Minibinder mutants against a HigA-family antidote protein

The target is a bacterial addiction module antidote protein of the HigA family, possibly a single domain of it. HigA proteins are the antitoxin half of toxin-antitoxin pairs. The binder is a 93-residue minibinder.

Target sequence: MAMHKPAHPGIILGEDILKEMKITITEGASRLGISRKTLSLVVNGKARIQADLAVKLEIVFNKPSAEHWLRMQSAYDLYYARLKMVA

Starting binder sequence: MSEKEKLLKEAIKVTKEFAKFVLKEIKEELKKDGKEEDIKLLKEIIKSKSKDAEDWEDKFWEIVRVAEDYEFFEPFYRKGLKLKSRLLGLLKQ

Backbone model:
Amino acid sequence: MAMHKPAHPGIILGEDILKEMKITITEGASRLGISRKTLSLVVNGKARIQADLAVKLEIVFNKPSAEHWLRMQSAYDLYYARLKMVA
Amino acid sequence: MSEKEKLLKEAIKVTKEFAKFVLKEIKEELKKDGKEEDIKLLKEIIKSKSKDAEDWEDKFWEIVRVAEDYEFFEPFYRKGLKLKSRLLGLLKQ
């Protein structure tokens, strides 16, 4: 049984970084210089992490790097694009 | 033992397991790509006896760098990231 569907990188940001550091969505959005609505959509997997946000994440949190955020997003996007081709 | 010390011990354990997993999964790909120094780095991480939290933070991200072109991150990536984020959260308090 296949077990290796990639997590949406926004879920990783919300669950594995913000929640574990005890940073609220409001505080995170302020530090990143984005709206609370935008960050909420990202951490719920409803919006992509694109280059601008990836750079802001690197500036604020240092790691993961901007390049790593984009690689995670690309992995997620490709997985679901391929899945749609089978449907 | 303090919560910080418990988290560091778990982070070391998870980081070593991560290095072992990456080495197992992509050693041959690393060889084919001429990345013998990354294989050596993973082996050094597995054998490390460091007790320094910052050193283990650096080691975790070196494993991520080695693996990121091959996309072999789970199951250890998120577990390690959570532990390191939680430790960082405690250091801010």

Everything here, structures and outcomes alike, is computed; no assay has measured binding.

The site on the target combines an acidic helix face (D16 and E20, with I12 and I17 beside them), a second helix carrying H68, R71 and M72, and a loop with K63 and P64. In the starting model, the binder's helix 4 does most of the work. Its R78 and K82 pair with target D16, R86 pairs with E20, L81 packs against D16 and I17, S85 hydrogen-bonds to the backbone of D16, and Y77 meets H68 and M72. In the loop before that helix, E68 and D69 form salt bridges with R71. On helix 3, W61 covers K63 and P64.

Each mutant below is compared with the parent sequence, meaning the best design so far.

1. Three changes are made to the binder: D to Y at position 69, R to V at position 78 and L to H at position 81. The predicted outcome for binding is a steep decline. In the parent sequence, D69 and R78 form salt bridges with target R71 and D16, while L81 packs on D16 and I17. The mutant has no reliably placed complex, so its new contacts can't be read. Valine's lack of charge beside D16 is one plausible problem, but the three mutations aren't separated. The parent sequence stays.

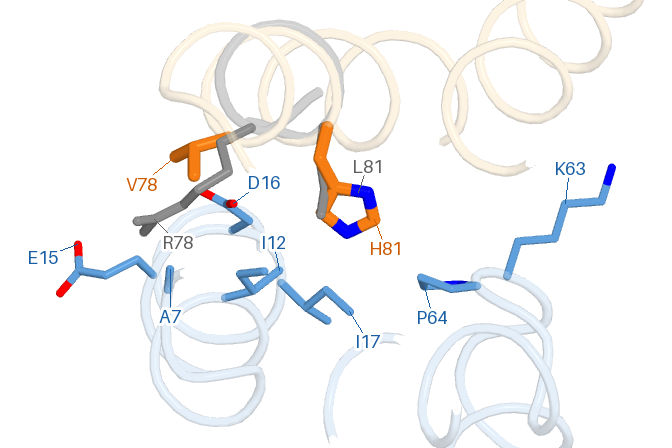
Close-up of R to V at position 78 and L to H at position 81, with old side chains gray, new ones orange and target residues, including I12, D16 and I17, blue. In every panel, a dashed line is a polar contact in that particular model; the text goes by what most predictions agree on, which may be fewer bonds.

2. Swap in E to D at position 68, R to K at position 78 and S to M at position 85, and the binder ends up a far weaker binder by prediction. E68 bonds with target H68 and R71, R78 packs on I12 and D16 and pairs with D16, and S85 hydrogen-bonds to the D16 backbone. The model gives no dependable placement for the replacements. Methionine can't readily replace serine's hydrogen bond, which may contribute. The parent sequence is unchanged.

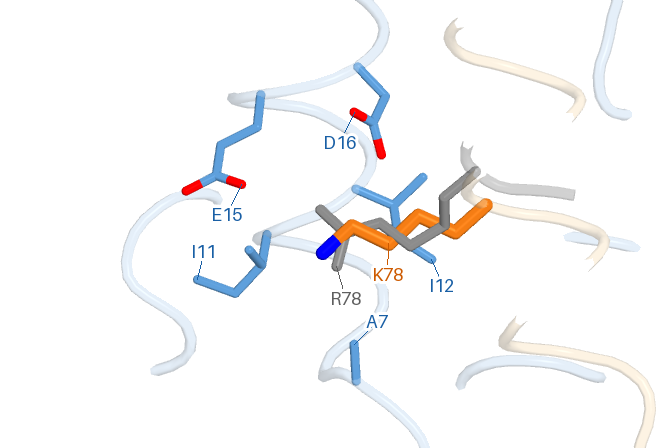
Close-up of R to K at position 78, with target residues including I12, E15 and D16.

3. Predicted binding verdict, R to V at position 86 in the binder: much worse. R86, on helix 4, packs on target E20 and forms a salt bridge with it. Valine is uncharged and can't make that bridge, which probably explains much of the loss, although the mutant's own pose is too uncertain to inspect. As the only mutation here, it ties the drop to position 86. The parent sequence keeps its arginine.

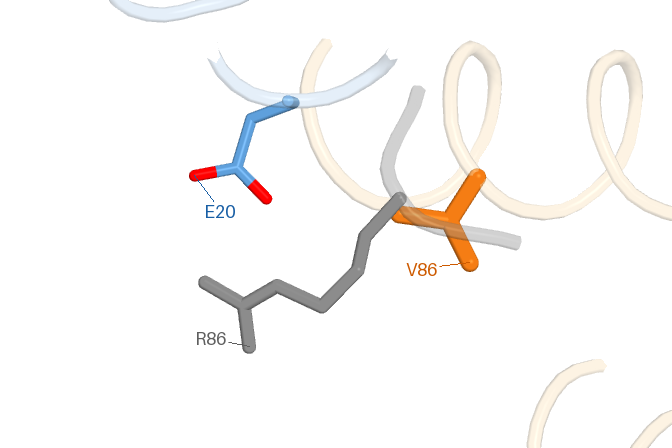
Close-up of R to V at position 86, with target residue E20.

4. What is modeled in this mutant is K to R at position 82, and it appears to enhance predicted binding to the target. Both side chains sit on helix 4, pack on target D16 and E20, and form a salt bridge with D16. The listed contacts are therefore the same before and after, and they don't explain the gain. R82 is carried forward into the parent sequence.

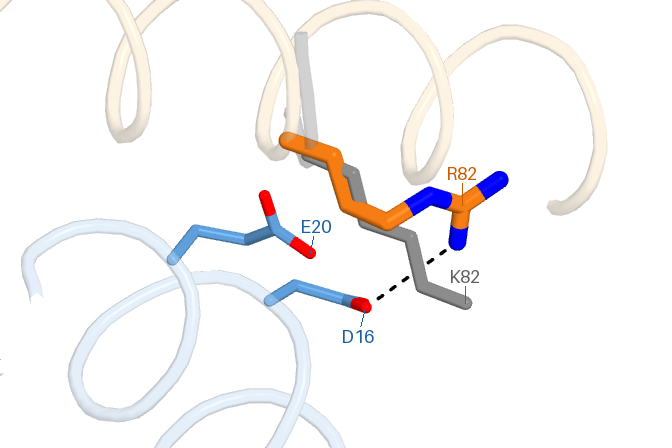
Close-up of K to R at position 82, with target residues D16 and E20.

5. Grafting V to I at position 64, E to D at position 68 and R to V at position 78 onto the parent sequence is predicted to loosen its grip on the target severely. V64 packs on target H68, E68 bonds with H68 and R71, and R78 pairs with both E15 and D16. No trustworthy pose emerges for the mutant. Losing the positive charge at 78, next to two acids, is a likely contributor, though the other two mutations could matter as well. None is kept.

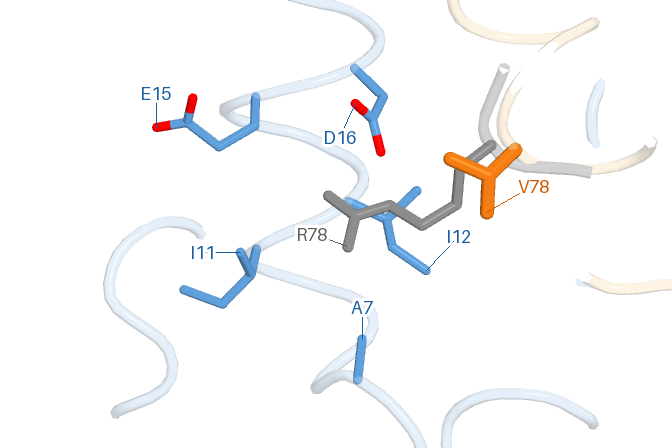
Close-up of R to V at position 78, with target residues including I12, E15 and D16.

6. A to I at position 67, F to E at position 72 and E to G at position 74 together yield a binder that, compared with the parent sequence, is predicted to grip the target far less firmly. Position 67 has no steady target contact either way. F72 packs on H68, R71, M72 and A75, and E72 loses all of that. E74 hydrogen-bonds to the backbone of target A7, a bond glycine can't make because it has no side chain to offer. The shares of 72 and 74 can't be divided, and the parent sequence stays.

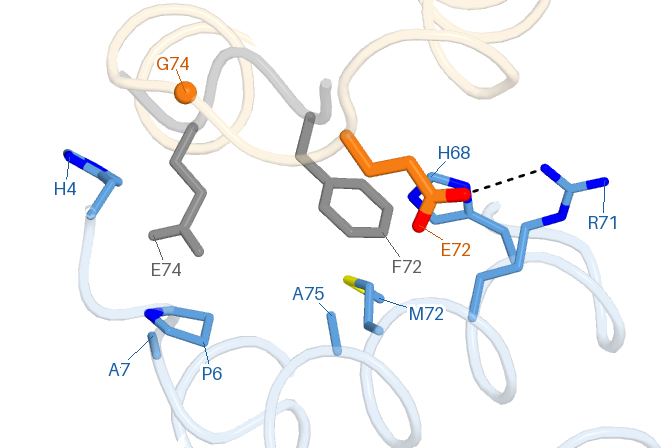
Close-up of F to E at position 72 and E to G at position 74, with target residues including A7, H68 and M72.

7. A change is made to the binder: S to I at position 50. The predicted outcome for binding is a decline. This loop residue touches nothing on the target before or after, yet the whole pose shifts. W61 leaves K63 and P64, and E68 loses its hydrogen bond to H68. In exchange, E54 reaches N62 and K63, and D58 forms a salt bridge with K63. Isoleucine is bulkier and greasier than serine, so it may disturb the binder itself, an indirect effect. S50 remains.

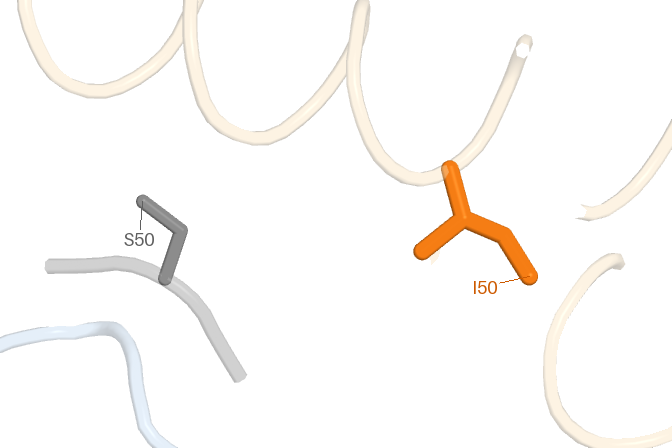
Close-up of S to I at position 50, the old binder laid onto the new pose, with no target residue near enough to be drawn.

8. Swap in Y to F at position 77, S to N at position 85 and G to Y at position 89, and the binder ends up a stronger binder by prediction. F77 still packs on target H68 and M72 but leaves I12. N85 keeps the hydrogen bond to the D16 backbone and moves its packing from I17 and E20 to M21. Y89 packs on M21 and K22, where glycine only grazed M21. The added aromatic surface at 89 may help, but the gain belongs to the trio. All three join the parent sequence.

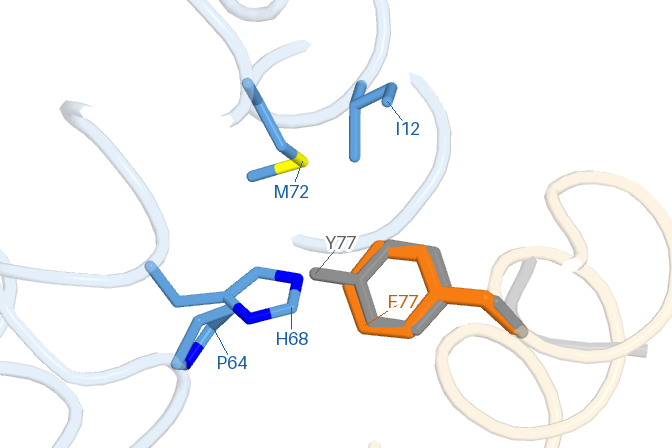
Close-up of Y to F at position 77, with target residues including I12, H68 and M72.

9. Predicted binding verdict, S to I at position 50 in the updated binder: much worse. Position 50 again makes no target contact. W61 gives up K63 and P64 and turns to H68, E68 loses its bond to H68, and D58 pairs with K63. As before, the likeliest cause is a disturbance within the binder, caused by a larger, greasier side chain. The parent sequence holds.

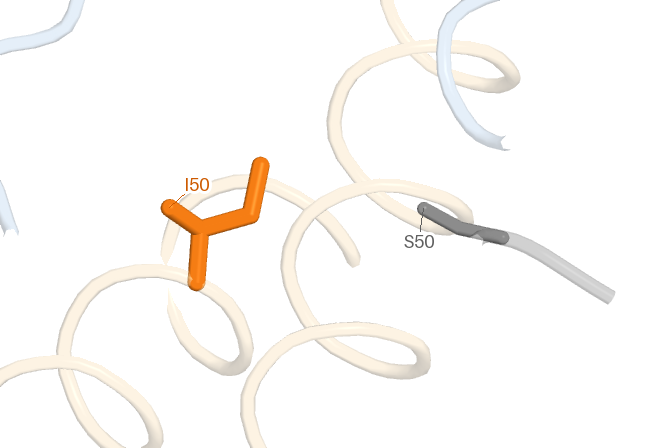
Close-up of S to I at position 50 in the updated binder, the old binder laid onto the new pose, with no target residue near enough to be drawn.

10. What is modeled in this mutant is E to Q at position 68, and it appears to impair predicted binding to the target severely. E68 hydrogen-bonds to target H68, packs on R71 and forms a salt bridge with R71. Q68 keeps only a hydrogen bond from its own backbone to R71. Glutamine is close to glutamate in size but neutral, so the missing negative charge is the probable reason. E68 stays in the parent sequence.

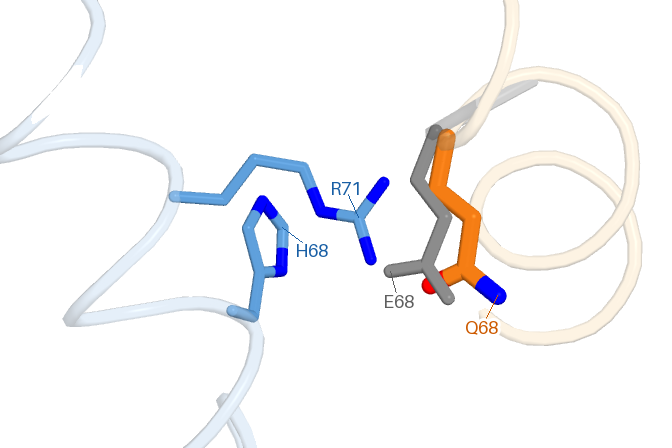
Close-up of E to Q at position 68, with target residues H68 and R71.

11. Grafting V to I at position 64, E to Q at position 74 and R to M at position 78 onto the parent sequence is predicted to loosen its grip on the target severely. I64 grazes H68 much as valine does, and Q74 keeps the bond to the A7 backbone while packing on P6. M78 packs on A7 and I12 but loses the salt bridges with E15 and D16. Methionine's lack of charge is the likeliest weakness, though the mutations aren't tested apart. None is adopted.

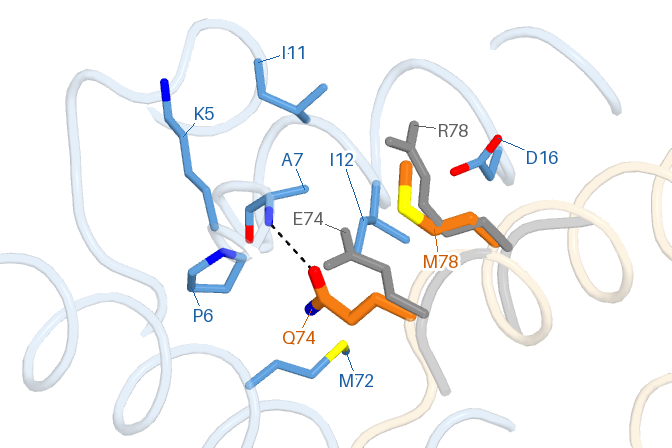
Close-up of R to M at position 78 and E to Q at position 74, with target residues including P6, A7, I12 and D16.

12. D to P at position 69, F to L at position 72 and L to K at position 88 together yield a binder that, compared with the parent sequence, is predicted to grip the target more firmly. P69 gives up the salt bridge with R71, L72 merely brushes M1, K88 lightly meets M21, and E68 loses its bond to H68. Meanwhile Y70 now packs on H68 and M72, and P75 on H4. Y70 may make up for the lost F72 packing, but no single mutation can claim the gain. All three enter the parent sequence.

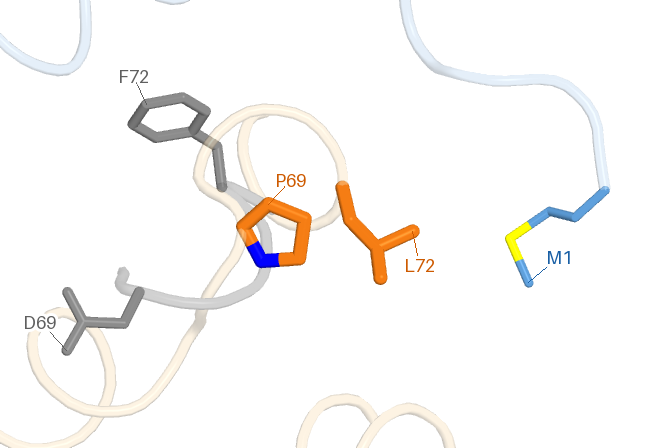
Close-up of F to L at position 72 and D to P at position 69, the old binder laid onto the new pose, with target residue M1.

13. Three changes are made to the binder: P to D at position 75, F to Y at position 77 and Y to E at position 89. The predicted outcome for binding is a steep decline. In the parent sequence P75 packs on H4, F77 on H68 and M72, and Y89 on M21 and K22. The mutant's placement is too uncertain to show what replaces these contacts. Exchanging nonpolar or aromatic surface for acids at 75 and 89 may be costly, but the cause isn't isolated. The parent sequence stays.

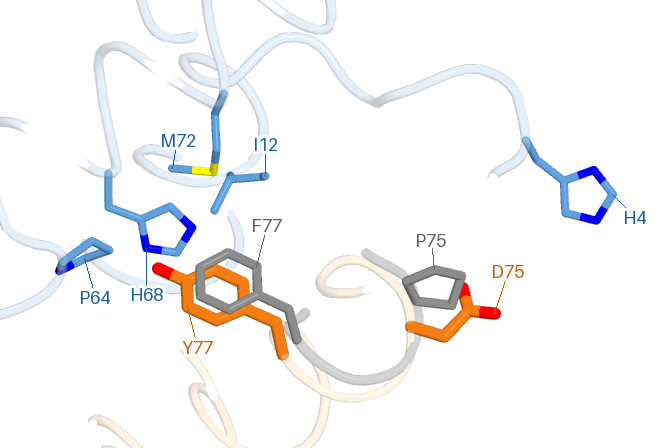
Close-up of F to Y at position 77 and P to D at position 75, with target residues including H4, H68 and M72.

14. Swap in P to A at position 75, R to E at position 78 and R to P at position 86, and the binder ends up a far weaker binder by prediction. P75 packs on H4, R78 pairs with D16, and R86 pairs with E20. No reliable pose is available for the mutant. Glutamate at 78 would put a negative charge near D16, so repulsion is a reasonable suspect among the three mutations. All are dropped.

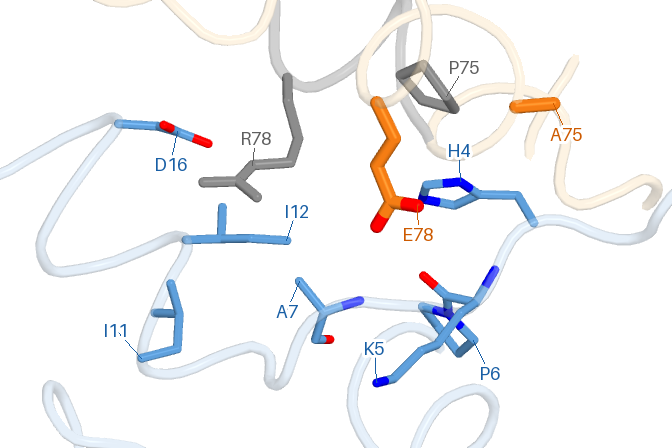
Close-up of R to E at position 78 and P to A at position 75, the mutant laid onto the earlier design's pose, with target residues including H4, I12 and D16.

15. Predicted binding verdict, R to K at position 82 in the binder: steady. Lysine still packs on D16 and E20 but no longer shows the salt bridge with D16. Both side chains are long and positively charged, which may be why the exchange is tolerated in this version of the binder. The parent sequence keeps R82.

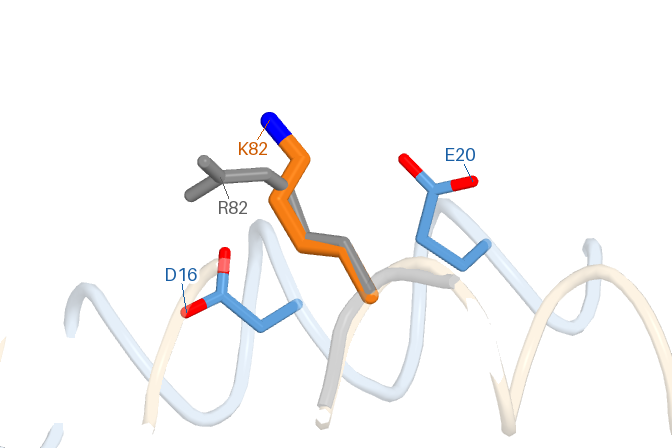
Close-up of R to K at position 82, with target residues D16 and E20.

16. What is modeled in this mutant is E to D at position 25, R to K at position 78 and R to A at position 86, and it appears to impair predicted binding to the target severely. D25 loses a faint touch on M1. K78 keeps the salt bridge with D16 but not the packing on I12 and D16. A86 only grazes E20. Elsewhere, Y70 leaves H68 and M72, P75 leaves H4, and F73 packs on H68. Alanine's missing charge at 86 is a likely factor, though not an isolated one. The parent sequence stands.

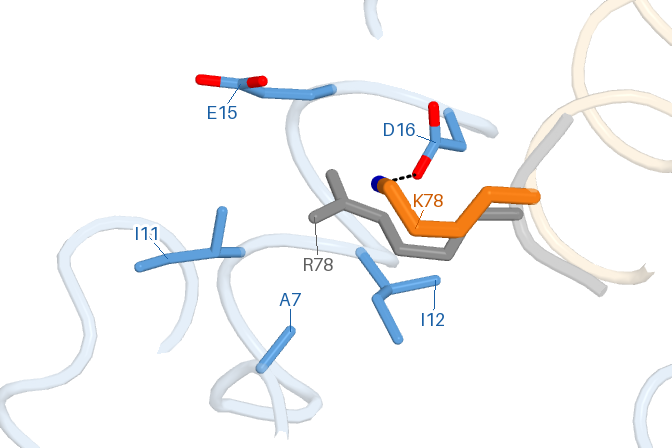
Close-up of R to K at position 78, with target residues including I12, E15 and D16.

The best design overall is the parent sequence established by mutant 12. It carries seven mutations and is predicted to bind far better than the start.

Final binder sequence: MSEKEKLLKEAIKVTKEFAKFVLKEIKEELKKDGKEEDIKLLKEIIKSKSKDAEDWEDKFWEIVRVAEPYELFEPFFRKGLRLKNRLKYLLKQ

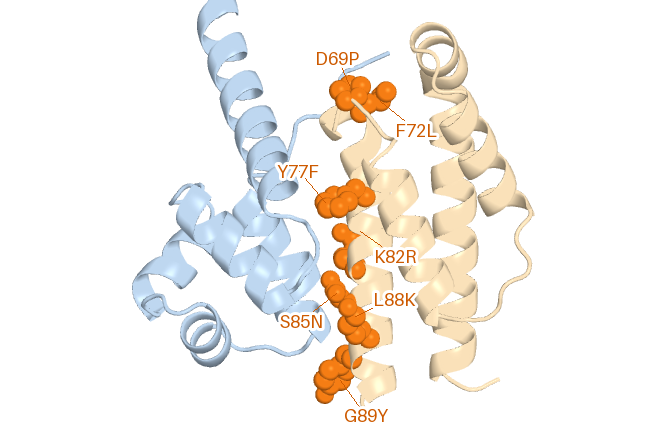
The whole final complex, with the target pale blue, the binder pale orange and the side chains that differ from the start shown as orange spheres.

What this target wants from a binder

The predictions favor a positively charged helix against target D16 and E20. Position 86 has the clearest case: valine alone is very costly, and the mutants with proline or alanine there also fail. Position 78 favors arginine, which pairs with D16 and packs on I12. Mutants with valine, lysine, methionine or glutamate there all do far worse, but always alongside other mutations. Position 82 accepts arginine or lysine, with arginine better in one background and equal in the other.

Around these charges, the final model places L81 on D16 and I17, and N85 on M21 with a hydrogen bond to the D16 backbone. Aromatic residues cover the greasier patches: Y70 and F77 on H68 and M72, Y89 on M21 and K22, and W61 on K63 and P64. E74 reaches H4, P6 and A7, and P75 packs on H4. Most of these choices were tested only in groups, so their separate worth is uncertain.

The loop before helix 4 calls for more caution. Neutralizing E68 is costly on its own, though this was tested before P69 arrived. The D69 salt bridge seems dispensable, since P69 belongs to an improved trio. At 72, leucine appears in a favored group and glutamate in a failed one, which hints at a nonpolar preference.

The predictions advise against removing positive charge at 78 or 86, and against isoleucine at 50, which is harmful in both backgrounds despite touching nothing on the target. A position away from the interface can still matter to how the binder sits.